# Nanobody edits against an InsJ-like helix-turn-helix protein

The target is an insertion element IS150 protein InsJ-like helix-turn-helix domain-containing protein from Bacillota.

Target sequence, possibly a single domain: MIDMIQKQNILLSYYREGKSQREIEAMTGIARKTISKYIREYEQWRQEVEMSEKHSDIGELIQAIVEAPTYRWT

Starting nanobody, numbered sequentially along the chain: QVQLVESGGGSVQAGGSLRLSCAASGVEDLLPLMGWFRQAPGKQREFVAAIMVFGGPTYYADSVKGRFTITRDNAKNTMYLQMDSLKPEDTAVYYCNALTMDSNGRYSSYWGQGTQVTVSS

Modelled complex:
Amino acid sequence: MIDMIQKQNILLSYYREGKSQREIEAMTGIARKTISKYIREYEQWRQEVEMSEKHSDIGELIQAIVEAPTYRWT
Amino acid sequence: QVQLVESGGGSVQAGGSLRLSCAASGVEDLLPLMGWFRQAPGKQREFVAAIMVFGGPTYYADSVKGRFTITRDNAKNTMYLQMDSLKPEDTAVYYCNALTMDSNGRYSSYWGQGTQVTVSS
Repeated sequence: MIDMIQKQNILLSYYREGKSQREIEAMTGIARKTISKYIREYEQWRQEVEMSEKHSDIGELIQAIVEAPTYRWT
Repeated sequence: QVQLVESGGGSVQAGGSLRLSCAASGVEDLLPLMGWFRQAPGKQREFVAAIMVFGGPTYYADSVKGRFTITRDNAKNTMYLQMDSLKPEDTAVYYCNALTMDSNGRYSSYWGQGTQVTVSS
């Protein structure tokens, strides 16, 4: 089971703090293979979003999710 | 449980500026995206701006491009909307939104209670 808080912190360390994957491995004890996987997954997701951006899809996506009957304010 | 708290709303004359804040707490899933929406009386809620949390572009509705700037402070888990050159048409309740993604790739959307922005001519 992947710890999503851990994944979030790894991505923040890499993108916002400028840490190398090796530095993150040393700091966290998490295998570099796992760190690399998280970065790759995020970059694939970002690329999909950026390809949709030309159609204003991200704003429309968020708005559509909010207006769907299966999503609720919690 | 995810909670979003907006602040910074208020009244200002046309041409003025306001800065909205949205502090997120209780986030236990990946949080790739946050955004601002607004709802004027008698209208549907509309998209204003969004920011990719880890890095990437910001997005703006055409009606606010060049006037609004979205930013985020990752250390405080807080998003900001700098609103300059405000117009009466910007009058609305402004909502922050957080889009989380679980380990199965499923999205959940969370909203704040909203903050009123009133722009008088």

All structures here are computer models, and the binding outcomes are predicted from them rather than measured.

## Trial 1: E28L + S109D

Predicted binding is reduced relative to the starting design, which is retained. Beforehand, E28 in the binder's CDR1 only grazes target M4 and I5, while S109 in CDR3 rests against target V66. The variant cannot be placed reliably, so its contacts are unknown. A charged aspartate beside a nonpolar valine may be costly, although either edit could be responsible.

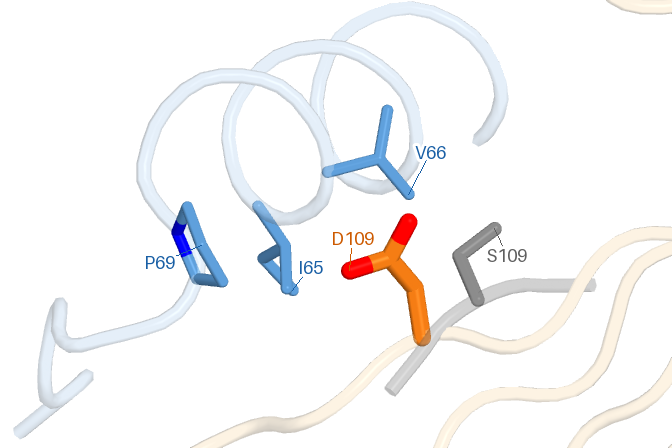
S109D near target I65, V66 and P69, with the old side chain in gray, the new one in orange and target residues in blue. Here and below, any dashes link polar atoms that lie close in one sampled model; the description keeps to bonds found in a majority of the models.

## Trial 2: P57K + Y110T

This pair leaves predicted binding essentially unchanged and is not carried forward. In CDR2, P57 lies against target E50, whereas lysine hardly reaches it despite their opposite charges. Position 110 in CDR3 loses a marginal contact with target T74. Elsewhere, binder N104, R106 and Y107 gain contacts with target R72, T70 and Y71, respectively, without a net benefit.

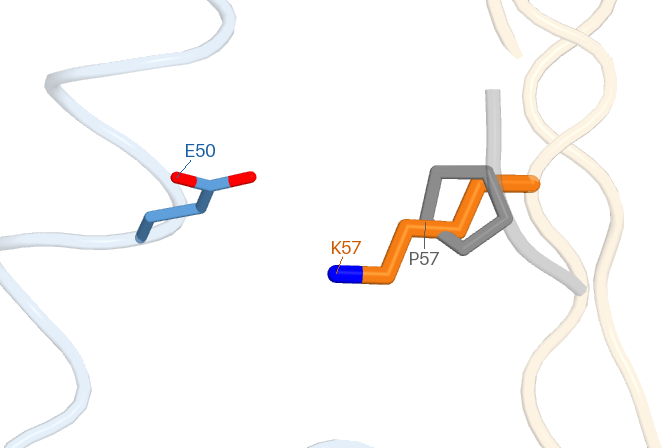
P57K beside target E50, with the old binder superimposed on the new pose.

## Trial 3: G55P + P57T

The variant is expected to be a weaker binder than the starting design and is set aside. Originally, the backbone of binder G55 hydrogen-bonds to target Y42, and binder P57 contacts target E50. No dependable pose emerges after the edits. Moving a rigid proline within CDR2 could reshape the loop, but this trial does not separate the two changes.

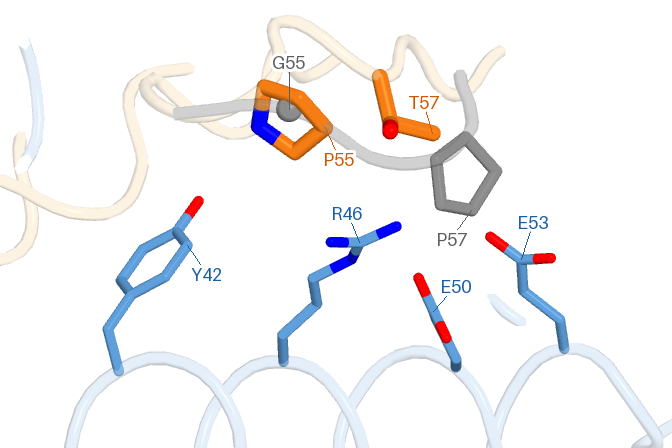
G55P + P57T with target Y42, R46, E50 and E53.

## Trial 4: M52F

M52F is predicted to boost binding and gives the best design so far. The methionine in CDR2 sits against W45, R46 and V49 on a target helix. Phenylalanine keeps these contacts, extends to target E50 and adds a backbone hydrogen bond to target R16. Binder Y107 also comes to rest on target Y71. The broad, rigid ring probably covers this stretch of helix more fully than the flexible methionine does.

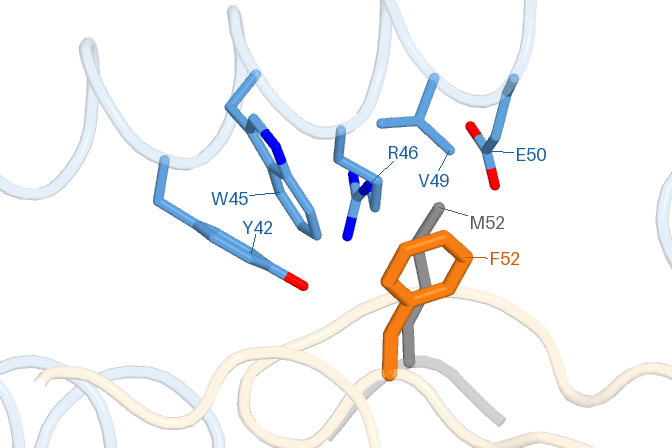
M52F among target Y42, W45, R46, V49 and E50.

## Trial 5: L30T + P32L

Predicted binding is sharply reduced, so the M52F design stays. In its CDR1, L30 leans on target K7 and Q8, and P32 on target W45. The model finds no reliable arrangement for the variant. Threonine offers less nonpolar surface than leucine, and removing proline frees the backbone, so either change might unsettle the loop.

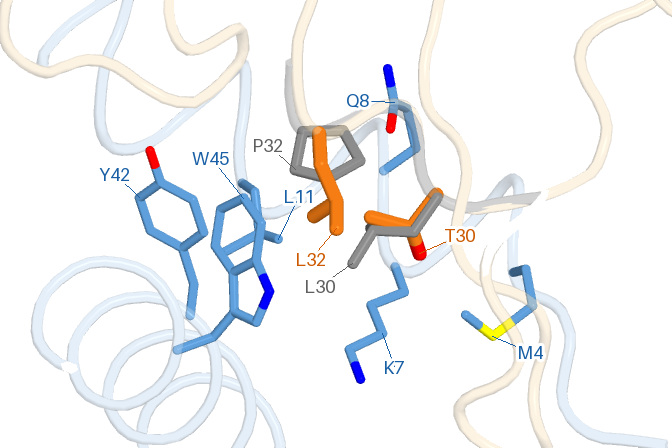
L30T + P32L near target K7, Q8, L11 and W45, with the variant superimposed on the earlier design's pose.

## Trial 6: G55P

On its own, G55P is predicted to diminish binding greatly, and it is dropped. In the best design so far, the backbone of this CDR2 glycine hydrogen-bonds to target Y42 and R46. The proline variant has no trustworthy pose. Proline lacks an amide hydrogen and restricts backbone angles, so it probably prevents the loop from taking the shape this site requires. It may also account for the result of trial 3.

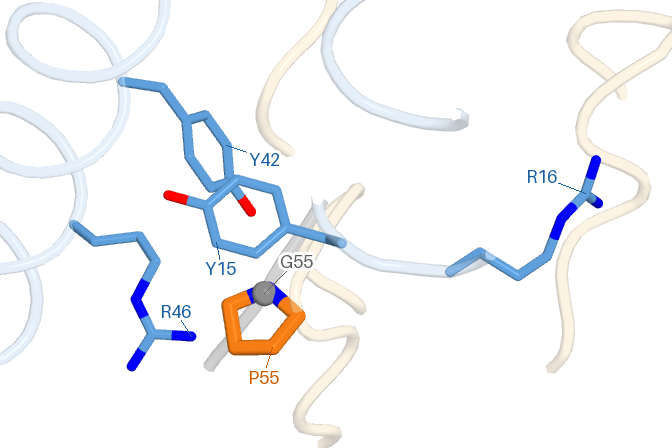
G55P with target Y15, R16, Y42 and R46.

## Trial 7: P32L + L33I

With these CDR1 edits, the nanobody is expected to be a stronger binder, and both are kept. L32 preserves the proline's contact with target W45 and also reaches target Y42. I33 settles against target W45 and I62, which leucine only brushed. Closer nonpolar packing around these residues plausibly explains the gain, though neither edit is tested alone.

Binder L30 and Y107 gain contacts with target L11 and I65, respectively. Some framework contacts with target I62, Q63 and V66 disappear, and binder R72 approaches the similarly charged target R16. Because leucine is accommodated at position 32 here, L30T becomes the likelier cause of the loss in trial 5.

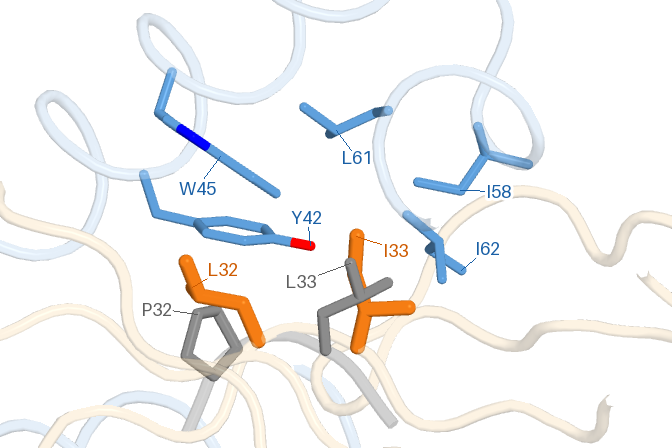
P32L + L33I against target Y42, W45, I58, L61 and I62.

## Trial 8: L30Y + L31V

This combination is predicted to diminish binding severely and is discarded. In the best design so far, L30 of CDR1 nestles against target K7, Q8 and L11, while the backbone of binder L31 hydrogen-bonds to target Q8. The variant's position on the target is uncertain. Tyrosine may be too bulky for this helix face, or valine, which branches close to the backbone, may disturb the hydrogen bond.

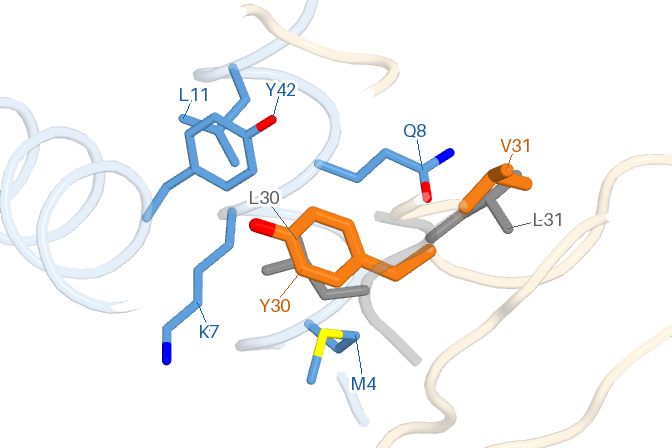
L30Y + L31V near target M4, K7, Q8, L11 and Y42.

## Trial 9: E28P + G55R

Predicted binding is improved, and the pair enters the best design so far. P28 in CDR1 remains peripheral, skimming target M4 and I5. In CDR2, R55 keeps the backbone hydrogen bond to target Y42, lies against target Y15 and forms a salt bridge with target E43. Its backbone bond to target R46 is gone, as are those from binder F52 and V53 to target R16.

Arginine seems well suited to a site with an aromatic ring beside an acidic group, since it offers both a long aliphatic stem and a positive tip. A contribution from P28, perhaps through stiffening CDR1, cannot be excluded.

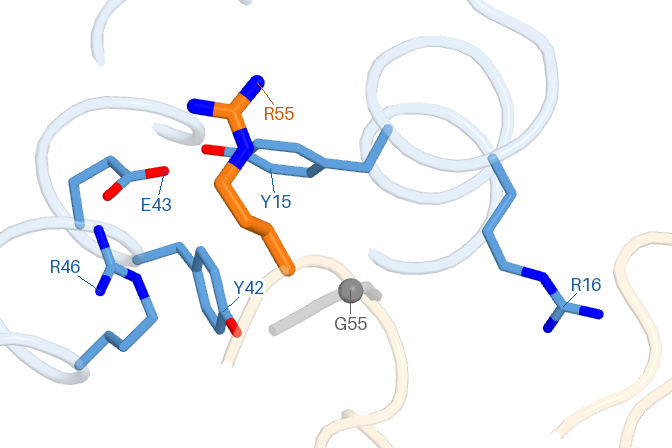
G55R among target Y15, R16, Y42, E43 and R46.

## Trial 10: F54W + R106F

The resulting design is expected to be a much weaker binder and is not adopted. F54 in CDR2 contacts target Q8, L11, L12, Y15 and Y42; tryptophan retains these and adds target R16. In CDR3, R106 touches target Y71, while phenylalanine also reaches target T70 and R72. Binder L30 gains a contact with target M4. These additions do not explain the decline, and they show that a longer list of contacts need not mean a better fit.

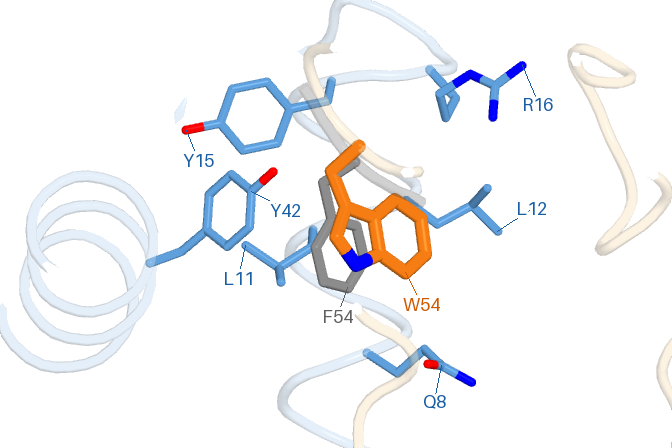
F54W surrounded by target Q8, L11, L12, Y15, R16 and Y42.

## Trial 11: L30H + L31M

Predicted binding is again greatly reduced, and both CDR1 leucines stay. They provide the packing against target K7, Q8 and L11 and the backbone bond to target Q8, none of which can be assessed in the variant's unreliable model. Histidine is flatter and more polar than leucine and may suit the patch around target L11 poorly. The methionine's share is unknown.

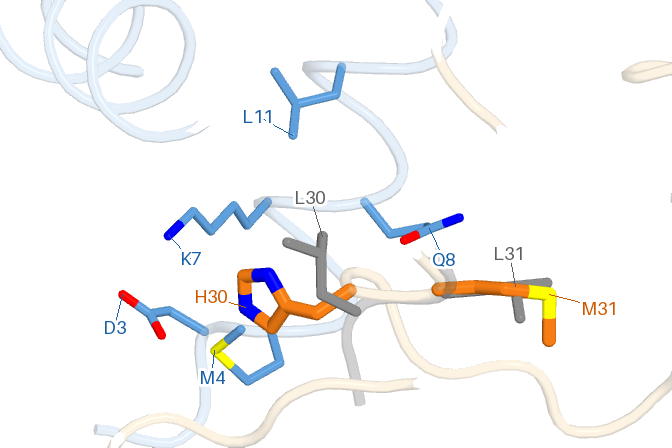
L30H + L31M near target M4, K7, Q8 and L11, with the variant superimposed on the earlier design's pose.

## Trial 12: L30D + L31N

These edits are predicted to diminish binding substantially and are left out. Aspartate could in principle pair with target K7, and asparagine with target Q8, but no convincing complex forms. Small polar, aromatic and acidic replacements for binder L30 have all accompanied large losses, suggesting that leucine's shape and nonpolar character both matter. Each came with a second edit, so this remains an inference.

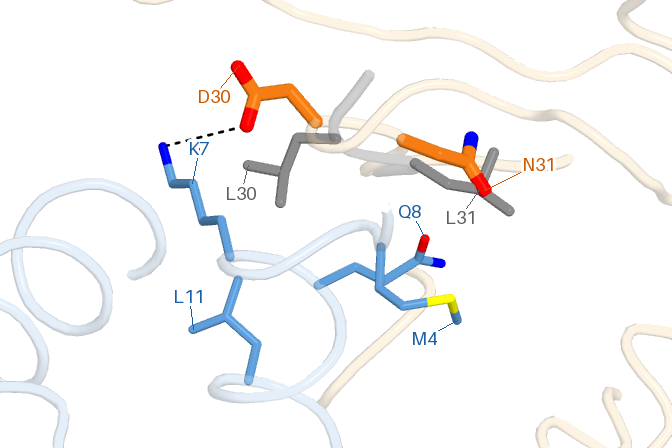
L30D + L31N with target M4, K7, Q8 and L11.

## Trial 13: P57T

P57T is predicted to boost binding and is carried forward. Threonine makes only glancing contact with target E50, less than proline did, so the benefit is probably indirect. Nearby in CDR2, F52 gains packing against target V49, and R55 trades its backbone bond to target Y42 for packing against target Y42 and R46.

Threonine may let the loop settle more favorably, although removing proline is not always enough, as the pair containing P57K showed. The result also points to G55P as the liability in trial 3.

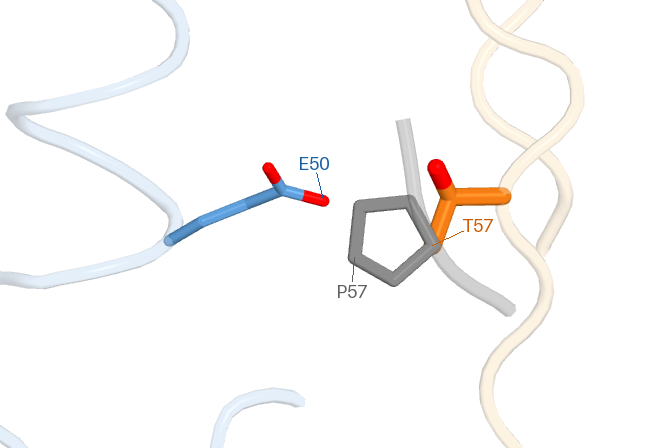
P57T beside target E50.

## Trial 14: R55Y + Y107W

The variant is expected to be a far weaker binder, so the P57T design is retained. In CDR2, Y55 keeps contact with target Y15, Y42 and R46 and hydrogen-bonds to target R16, E43 and R46, but it cannot form arginine's salt bridge.

In CDR3, Y107 hydrogen-bonds to target W45, pairs backbone to backbone with target Y71, and fits against target W45, I65, Y71 and W73. Tryptophan contacts target W45, V49 and I65 but loses both hydrogen bonds and the packing with target Y71 and W73. Binder F52, N74 and L99 also lose contacts. The missing salt bridge and the loosened hold on the target's C-terminal loop are both plausible causes.

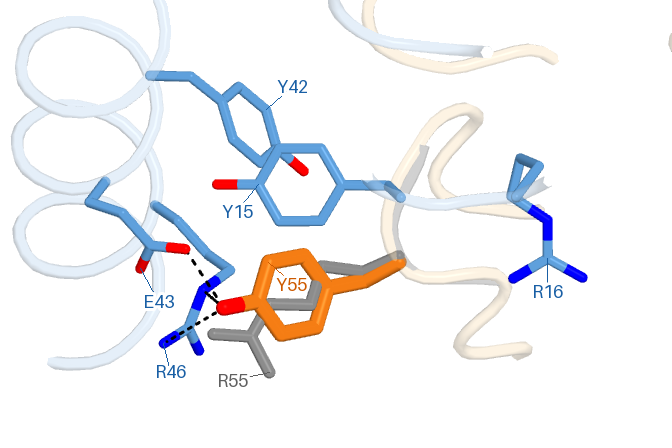
R55Y among target Y15, R16, Y42, E43 and R46.

## Trial 15: G56P + Y107R

Predicted binding is markedly reduced, and neither edit is kept. G56 in CDR2 has only slight contact with target R16, whereas Y107 in CDR3 links target W45 and I65 with target Y71 and W73. The variant cannot be positioned with confidence. Arginine may fit poorly in this aromatic, nonpolar setting, and proline may distort CDR2, as suspected at position 55.

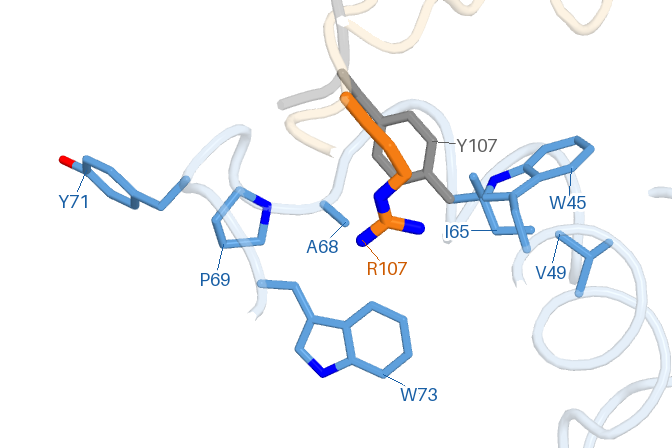
Y107R near target W45, V49, I65, Y71 and W73.

## Trial 16: F52G

F52G is predicted to diminish binding and is not retained. The phenylalanine in CDR2 spans target W45, R46, V49 and E50, while glycine makes no consistent contact. Together with trial 4, this suggests that the position rewards a large nonpolar side chain covering the helix.

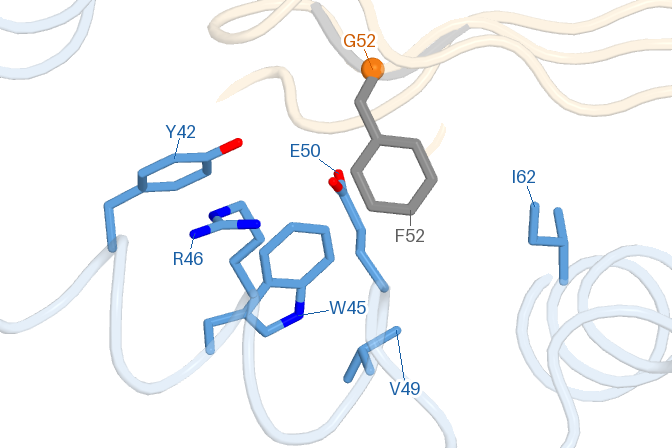
F52G with target Y42, W45, R46, V49, E50 and I62.

## Final design

The best design overall comes from trial 13 and carries E28P + P32L + L33I + M52F + G55R + P57T. It has a confidently modeled interface and is expected to be a much stronger binder than the starting nanobody.

Final sequence: QVQLVESGGGSVQAGGSLRLSCAASGVPDLLLIMGWFRQAPGKQREFVAAIFVFRGTTYYADSVKGRFTITRDNAKNTMYLQMDSLKPEDTAVYYCNALTMDSNGRYSSYWGQGTQVTVSS

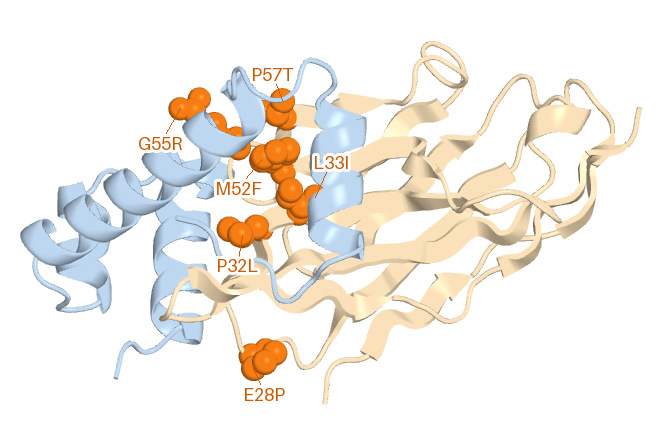
The final complex, with the target in pale blue, the binder in pale orange and side chains that differ from the start as orange spheres.

## What the target favors

The predictions favor nonpolar and aromatic packing around target Y42 and W45, supplied by binder L32, I33 and F52. Binder Y107 ties target W45 to the C-terminal loop through its ring and hydrogen bonds. On the target's N-terminal helix, the favored residues are binder L30 and F54, with the backbone of L31 bonded to target Q8. At binder position 55, arginine combines packing on target Y15 with a salt bridge to target E43, and threonine is preferred to proline at position 57. Binder F37, L99, S109 and W111 cover the patch around target V66.

Single edits argue against proline at binder position 55 and against removing the side chain at 52. Paired edits suggest, less firmly, avoiding replacement of binder L30, L31 or Y107, tryptophan at 54, tyrosine at 55, proline at 56, phenylalanine at 106 and aspartate at 109. Overall, the predictions favor well-fitted nonpolar side chains and a well-placed charge over added bulk alone.